Fitting a helical minibinder to the SecDF P1 head subdomain

The surface at issue here is a patch of strands, bordered by loops and short stretches of helix, on a SecDF P1 head subdomain domain-containing protein. Small alanines and an aromatic ring sit in the strands, with charged and polar side chains around them. The binder is a helical miniprotein of 78 residues.

Target sequence: MLMMASPAIAQSNAETVVRFTGFLGDLRFSAEQLRAELDNATDDTAQVAIALDEDASAAFALFTRTHLNQPVTMFVCGETAAAPTITAEITSGFAITDPIERDRAAEIVDALNGLQPCPE

Starting binder sequence: QSERELLEILKELFEEFKEAVKRGDIEEAFRIFIQFLKIIVYMEKRGLESEEIKRIHNEFEKDFRPVQRKERRRRRRR

Structure prediction before any mutation:
Amino acid sequence: MLMMASPAIAQSNAETVVRFTGFLGDLRFSAEQLRAELDNATDDTAQVAIALDEDASAAFALFTRTHLNQPVTMFVCGETAAAPTITAEITSGFAITDPIERDRAAEIVDALNGLQPCPE
Amino acid sequence: QSERELLEILKELFEEFKEAVKRGDIEEAFRIFIQFLKIIVYMEKRGLESEEIKRIHNEFEKDFRPVQRKERRRRRRR
């Protein structure tokens, strides 16, 4: 008798699609906690706008309050996407990347929305 | 853009959101909500606060919660 086959989890350690790091902590979000869209798109570049769900927004508000007047680094799909200094607590659950090449931003949006894996 | 112009845009986005929800267009409702949040964050970073802005933000958040829960359940079924 064979053991029941477990489905292979191709990305068990990589379910984080958005990550923020700062001196005082690290905050991670999976695709289920957010929705992404392209914003400020031109022929060449676009930004990735991210709306966090209710629980993720509360965590982000605490993170931004904890890091007031400090730099943080935002990663999307494992790549640096912004490095702002926090100037206000963000209670709205919104974050946005710096401009990214248009086609790559679109791939990142699909990955953050759970439609495909993060691009390499 | 002036604070008054931004407030009018927020009101228009909220009305468009309510219409999208009525017709069941959940993807459009999310796009509108993201645009709304972009303006709210811009105002938070500038220290622009008014009771009217806080009020419309709270109203939008309350109307958005059911949409957000429905989308979360839908994605879990996939």
């Amino acid at each position: 008798m064979l053991m029941m086959a477990s489905p292979a989890i191709a990305q068990s350690n990589a379910e984080t699609v958005v990550r923020f790091t700062g001196f005082l902590g690290d905050l991670r979000f999976s695709a289920e906690q957010l929705r992404a869209e392209l914003d400020n798109a031109t022929d060449d570049t676009a930004q990735v706008a991210i709306a966090l769900d209710e629980d993720a927004s509360a965590a982000f508000a605490l993170f931004t309050r904890t890091h007031l007047n400090q730099p943080v680094t935002m990663f999307v799909c494992g790549e640096t996407a912004a490095a702002p200094t926090i100037t206000a607590e963000i209670t709205s659950g919104f974050a946005i990347t710096d401009p990214i090449e248009r086609d790559r931003a679109a791939e990142i949006v699909d990955a953050l929305n759970g439609l495909q894996p993060c691009p390499e | 853009q002036s604070e008054r112009e931004l407030l009018e845009i927020l009101k228009e986005l909220f009305e468009e959101f309510k219409e999208a929800v009525k017709r069941g267009d959940i993807e459009e409702a999310f796009r509108i909500f993201i645009q709304f949040l972009k303006i709210i964050v811009y105002m938070e970073k500038r220290g622009l606060e008014s009771e009217e802005i806080k009020r419309i933000h709270n109203e939008f958040e309350k109307d958005f919660r059911p949409v957000q829960r429905k989308e979360r359940r839908r994605r879990r079924r996939r």

All structures and binding effects described here were computed, and none was observed in an experiment. Every substitution was made in the binder, on the best design so far. At first that was the starting design, which the modelling could not place on the target with confidence.

The first variant had aspartate in place of Glu27 and phenylalanine in place of Ile34, both in the second helix. Its predicted grip on the target was looser than before. One substitution shortened an acidic side chain and the other added an aromatic ring, but neither design had a reliable pose from which to read a cause.

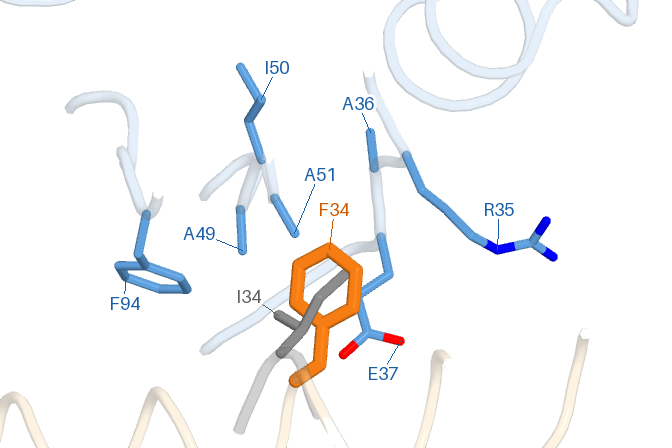
Phenylalanine in place of Ile34 near the target's Arg35 to Glu37, Ala49 to Ala51 and Phe94, with the old side chain gray, the new one orange and target residues blue. In every panel, a dashed line is a polar contact in that particular model; the text counts only contacts that most of the models share.

Next came phenylalanine in place of Ile34 on its own, and predicted binding deteriorated. The binder's position remained uncertain, so a larger hydrophobic side chain here was not enough to settle it on the target.

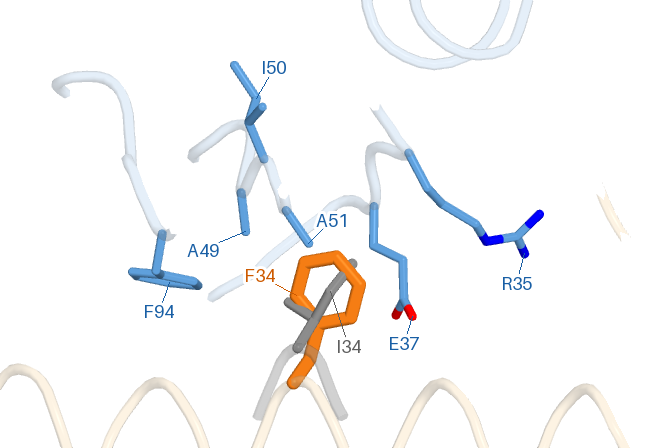
Phenylalanine in place of Ile34, with the target's Arg35, Glu37, Ala51 and Phe94.

With isoleucine in place of Glu44 in the second helix and leucine in place of Gln68 in the third, the binder was expected to bind more loosely. Both substitutions traded polar side chains for greasy ones, and again no dependable pose emerged.

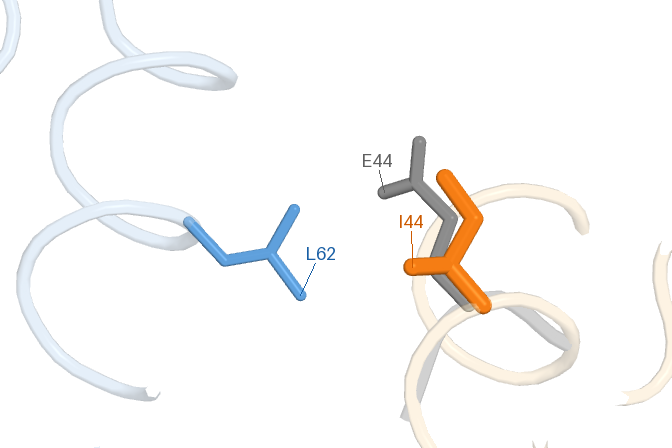
Isoleucine in place of Glu44 near the target's Leu62, with the old binder laid onto the new pose.

Lysine in place of Arg31, together with glutamate in place of Leu37, gave a weaker modelled grip. The first kept a positive charge, while the second made a hydrophobic position acidic. There were still no trustworthy contacts to explain the result, and the starting design stayed.

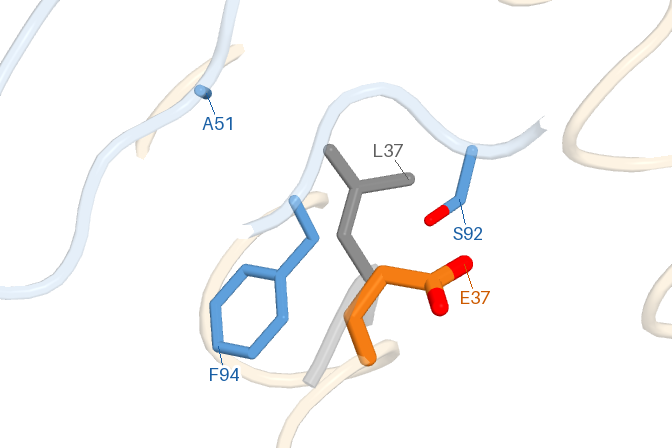
Glutamate in place of Leu37, with the target's Ala51, Ser92 and Phe94.

The next variant had threonine in place of Val41 and aspartate in place of Glu61. Predicted binding improved greatly, and this became the best design so far. The binder now had a definite pose, with Thr41 packed against the target's Ile90 and Phe94 and hydrogen bonded to its Ser92. Threonine keeps valine's branched shape but exchanges a methyl for a hydroxyl, which suits a spot where a serine lies beside hydrophobic residues. Asp61, in the third helix, made no lasting contact. Threonine was therefore the likelier cause, although the two arrived together.

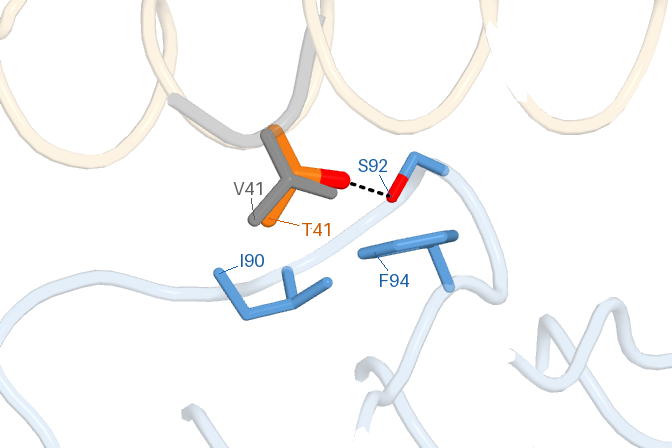
Threonine in place of Val41, with the target's Ile90, Ser92 and Phe94.

Leucine in place of Asp61 was predicted to bind about as tightly, and was not kept. Neither side chain held on to the target, yet the pose shifted. The binder's Phe30 gained contact with the target's Ala36, Glu37 and Ala51, while Ile34 left Glu37 and Ala51, and Gln68 left the target's Asp53. The gains and losses may have cancelled.

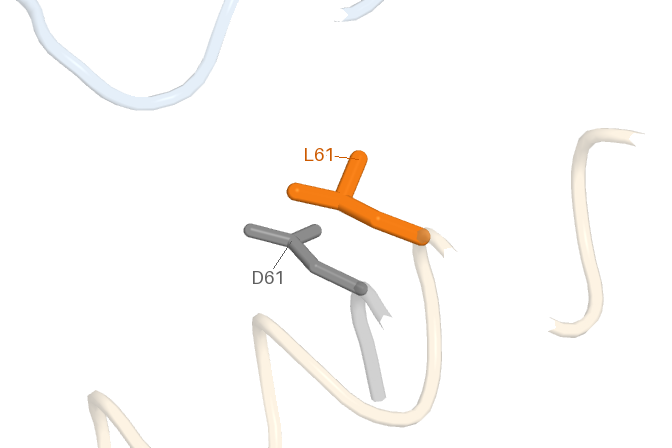
Leucine in place of Asp61, with no target residue close enough to be drawn.

Then came phenylalanine in place of Ile34 with isoleucine in place of Glu44. The computed grip was tighter, and both were carried forward. Ile34 had touched the target's Glu37, Ala51 and Phe94, whereas Phe34 spread across two strands, covering Arg35 to Glu37 and Ala49 to Ala51. Small alanines leave room for a flat ring, which plausibly paid off only once the binder had a settled pose. Glu44 had packed on the target's Ile90 and Thr91 and hydrogen bonded to Thr91; Ile44 only grazed that loop, and the binder's Ile40 lost contact with the target's Ser92. The contacts point toward the ring, but do not separate the two effects.

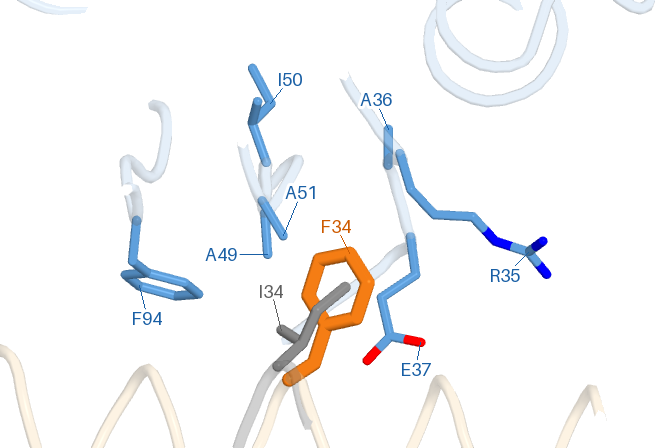
Phenylalanine in place of Ile34, with the target's Arg35 to Glu37, Ala49 to Ala51 and Phe94.

With glutamate in place of Phe30 and leucine in place of Arg69, predicted binding held steady, and neither was adopted. Glu30 lay against the target's Arg35, as Phe30 had, and added a salt bridge. Position 69 had no stable contact either way, while the binder's Arg75 lost a hydrogen bond to the backbone of the target's Asn113. That loss may have offset the salt bridge, and exposed charge pairs often add little because water competes for them.

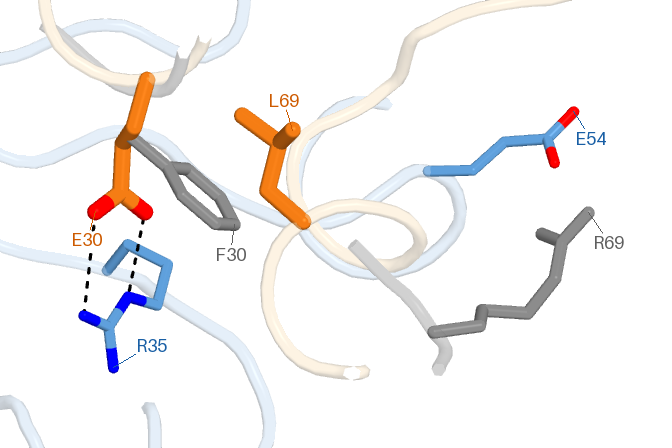
Glutamate in place of Phe30 and leucine in place of Arg69, with the target's Arg35 and Glu54.

A variant with threonine in place of Phe34 and leucine in place of Arg75 was expected to bind far more loosely. It could no longer be placed with confidence. Threonine is too small to cover the strands as the ring had, and leucine cannot donate the hydrogen bond that Arg75 had made to the target's Asn113 backbone. Either loss, or both, could have been responsible.

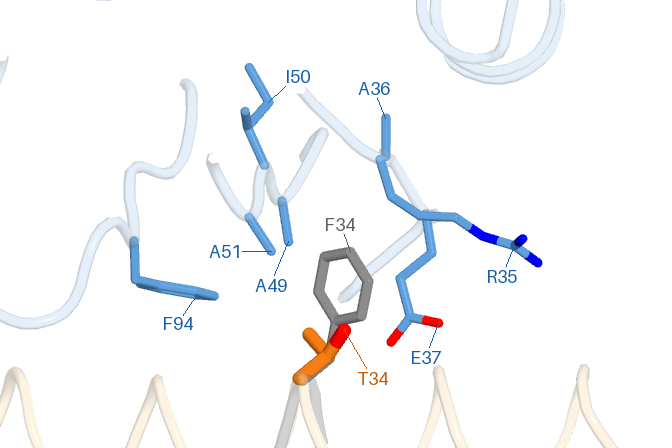
Threonine in place of Phe34 by the target's Arg35 to Glu37 and Ala49 to Ala51, with the variant laid onto the earlier design's pose.

Leucine in place of Gln68 left the modelled grip essentially unchanged, and glutamine stayed. Both side chains rested on the target's Asp53, and the binder's Ile44 picked up contact with the target's Ser92. In this design, the amide at position 68 seemed dispensable.

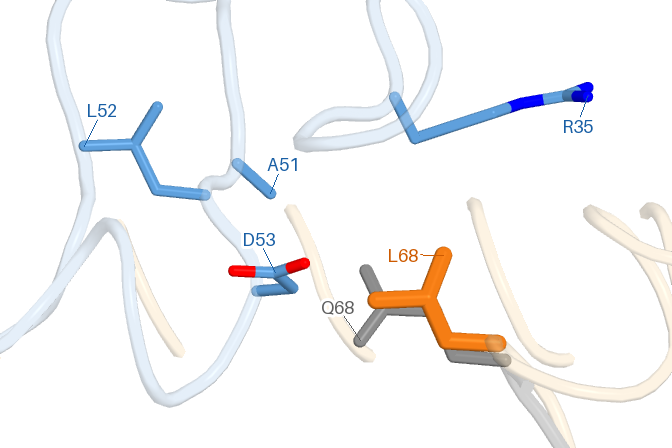
Leucine in place of Gln68, with the target's Arg35, Ala51, Leu52 and Asp53.

With histidine in place of both Leu37 and Ile44, computed binding deteriorated. Leu37 had packed on the target's Ala51 and Phe94, but His37 kept only Phe94, and His44 made no lasting contact. The pose moved, bringing the binder's Phe30 and Phe33 onto Ala51 and Phe33 onto Phe94 as well. Meanwhile its Lys38 and Thr41 came off Phe94, and Thr41 lost the hydrogen bond to the target's Ser92. A polar ring probably fits this hydrophobic spot less well than leucine, though His44 may have contributed.

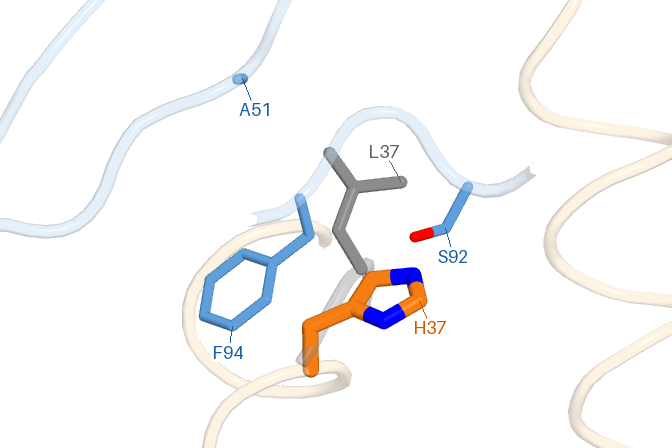
Histidine in place of Leu37, with the target's Ala51, Ser92 and Phe94.

Valine in place of Thr41, with glutamine in place of Arg75, was predicted to bind much more loosely. The pose became uncertain. Valine lacks the hydroxyl that had bonded to the target's Ser92, and glutamine is shorter than the arginine that had reached its Asn113, so hydrogen bonds at distant ends of the interface were at stake together.

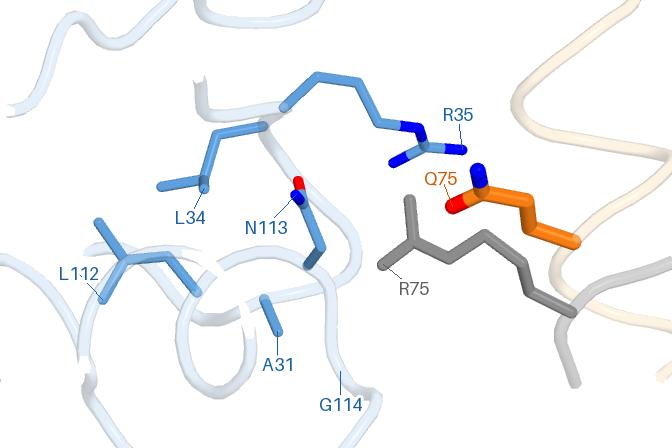
Glutamine in place of Arg75, with the target's Ala31, Leu34, Arg35 and Leu112 to Gly114.

Leucine in place of Asp61 came up again, now on the binder carrying Phe34 and Ile44. Its predicted grip was tighter, making it the best design so far. Neither residue made steady contact with the target, so the contacts do not explain the gain. Leucine favors helices more than aspartate does and may have steadied the third helix, but the same substitution had been neutral earlier, so any such benefit depended on context.

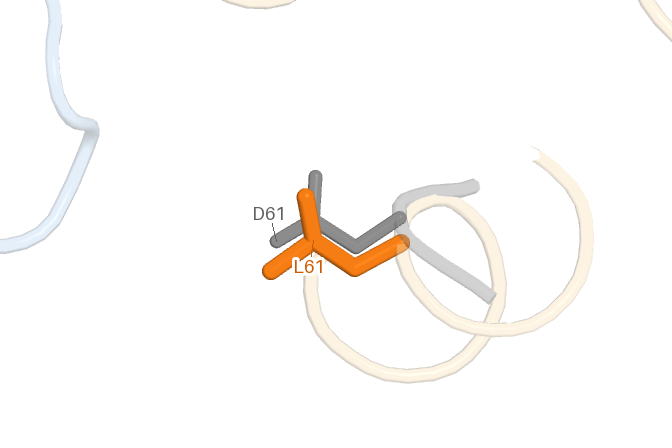
Leucine in place of Asp61, with no target residue near enough to appear.

With serine in place of Arg65 and glutamine in place of Arg75, modelled binding declined. Arg65 had formed a salt bridge with the target's Glu54, which serine could not replace. Arg75, which in the best design so far hydrogen bonded to the backbone of the target's Ala31 and Leu34, gave way to a glutamine that only brushed Arg35. The binder's Arg72 took up a bond to that Leu34 backbone, perhaps softening the loss. At least one of the replaced arginines appeared to matter.

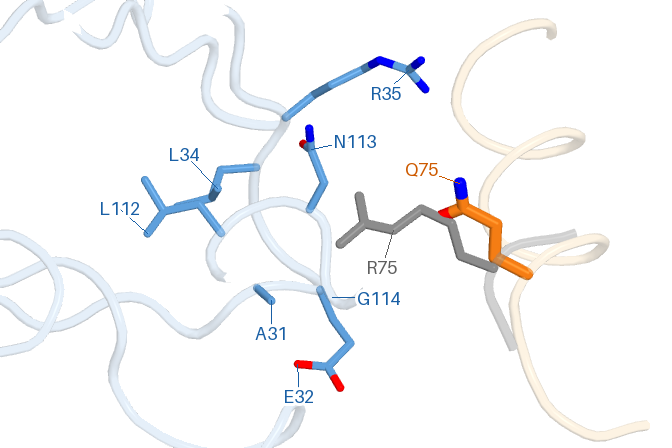
Glutamine in place of Arg75, with the target's Ala31, Glu32, Leu34, Arg35 and Asn113.

Valine in place of Thr41 and glutamine in place of Arg75 were then paired on the Leu61 design, and the variant was expected to bind far more loosely. It had no reliable pose. The preceding variant had carried Gln75 and still docked, which casts suspicion on valine and the missing hydrogen bond to the target's Ser92.

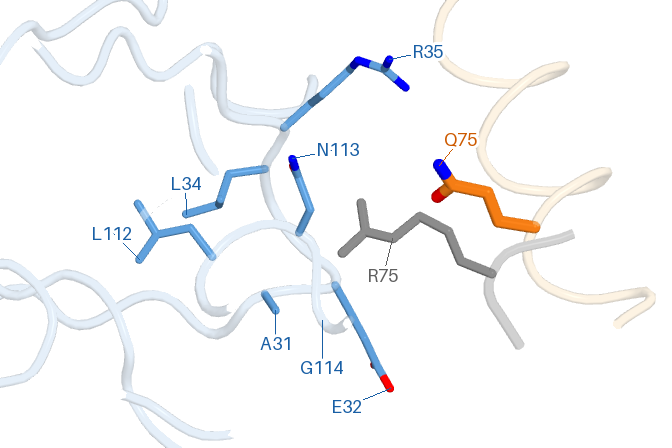
Glutamine in place of Arg75, shown among the target's Ala31, Leu34, Arg35 and Leu112 to Gly114.

Aspartate in place of Glu27, with valine in place of Thr41, gave a much looser computed grip. The binder again could not be placed with confidence. Glu27 had made no lasting contact, whereas Thr41 had engaged the target's Ser92 and Phe94. Valine was the common factor with the previous variant, though Asp27 could not be cleared.

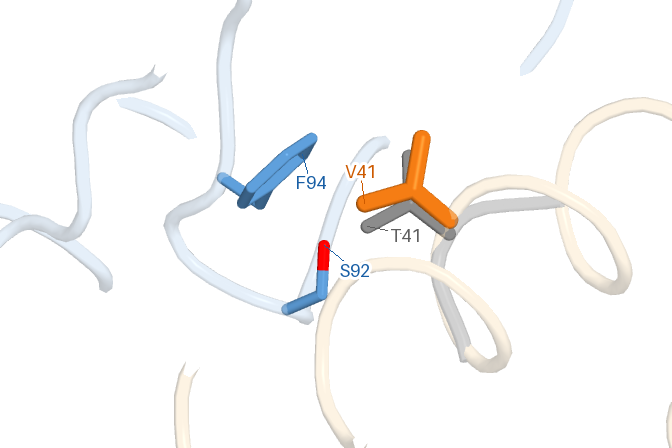
Valine in place of Thr41 by the target's Ser92 and Phe94, with the variant laid onto the earlier design's pose.

With serine in place of Thr41 and phenylalanine in place of Arg78, predicted binding deteriorated sharply. Ser41 still touched the target's Phe94 but, despite its hydroxyl, made no hydrogen bond to Ser92. Threonine's methyl may help to aim that group. At the binder's tail, Phe78 lost the contact Arg78 had made with the target's Leu115. The binder's Lys45 also left the target's Ile90, while Ile44 gained contact with Ser92. The cost could not be assigned to one substitution.

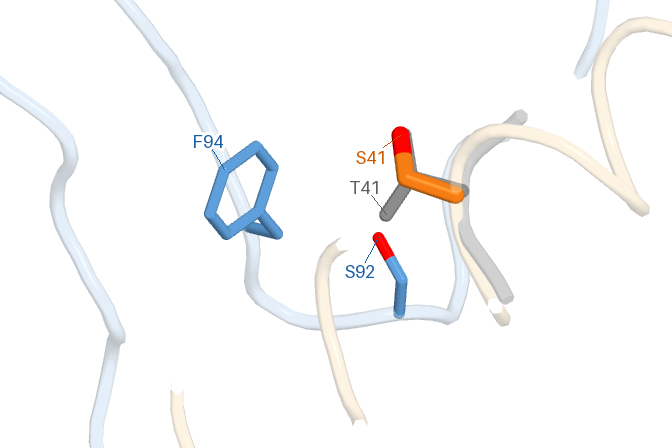
Serine in place of Thr41, with the target's Ser92 and Phe94.

A variant with aspartate in place of Glu27 and leucine in place of Gln68 was predicted to bind far more loosely. The pose shifted: position 68 moved from the target's Asp53 to its Gln33 and Leu34, and Asp27 skimmed its Arg35. The binder's Lys38, Thr41 and Lys45 lost their packing on the target's Asp39, Phe94 and Ile90, respectively. New contacts, from Phe34 to the target's Phe94 and from Ile44 and His57 to its Ser92, apparently did not compensate. Leu68 alone had been neutral in an earlier design, so Asp27, the combination or the changed background could have been the cause.

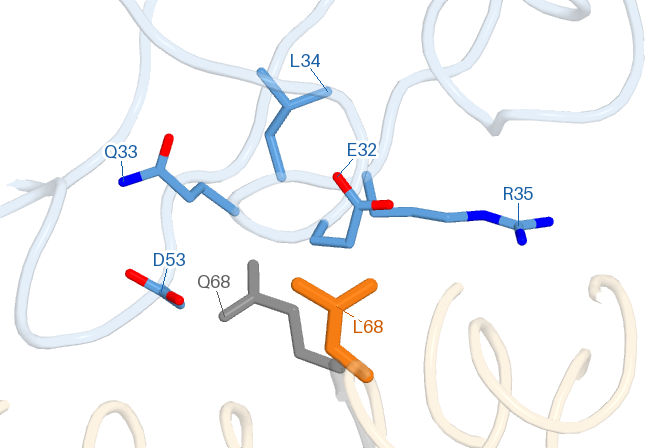
Leucine in place of Gln68 near the target's Glu32 to Arg35 and Asp53, with the old binder laid onto the new pose.

The best design overall carried Phe34, Thr41, Ile44 and Leu61. It had a confidently modelled interface and was predicted to bind far better than the starting design.

Final binder sequence: QSERELLEILKELFEEFKEAVKRGDIEEAFRIFFQFLKIITYMIKRGLESEEIKRIHNEFLKDFRPVQRKERRRRRRR

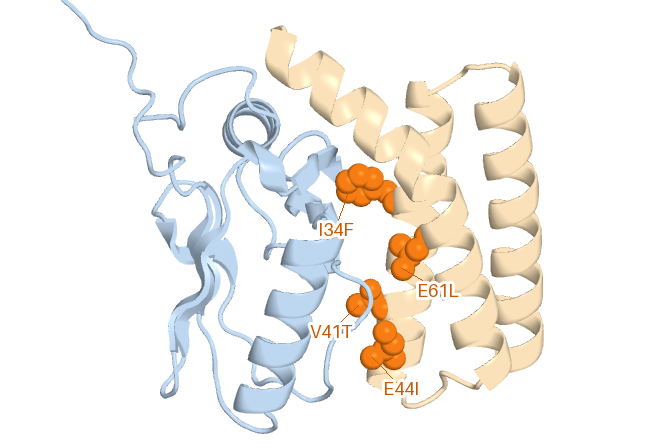
The whole final complex, with the target pale blue, the binder pale orange and side chains that differ from the start as orange spheres.

For this target, the predictions favor a helix laid across the strands, with threonine at binder position 41 to hydrogen bond to the target's Ser92 while packing on its Phe94. With that in place, they favor an aromatic ring at 34 over the target's Arg35 to Glu37 and Ala49 to Ala51, and a hydrophobic side chain such as leucine at 37 against its Ala51 and Phe94. Ile44 and Leu61 belong to the favored design too, though neither holds the target directly.

Around that center, the models favor long charged side chains. The binder's Lys38, Arg65 and Arg72 pair with the target's Asp39, Glu54 and Asp53, its Glu71 pairs with the target's Arg35, and its Arg75 reaches the target's backbone. Of these, only Arg65 and Arg75 were varied. Positions 30 and 69 looked tolerant. The substitutions to avoid are valine or serine at 41, a small residue at 34, a polar one at 37, aspartate at 27, and shorter, uncharged replacements for Arg65 and Arg75. Each appeared only alongside another substitution, and the case is strongest for keeping Thr41, since every variant that gave it up was predicted to bind far more weakly.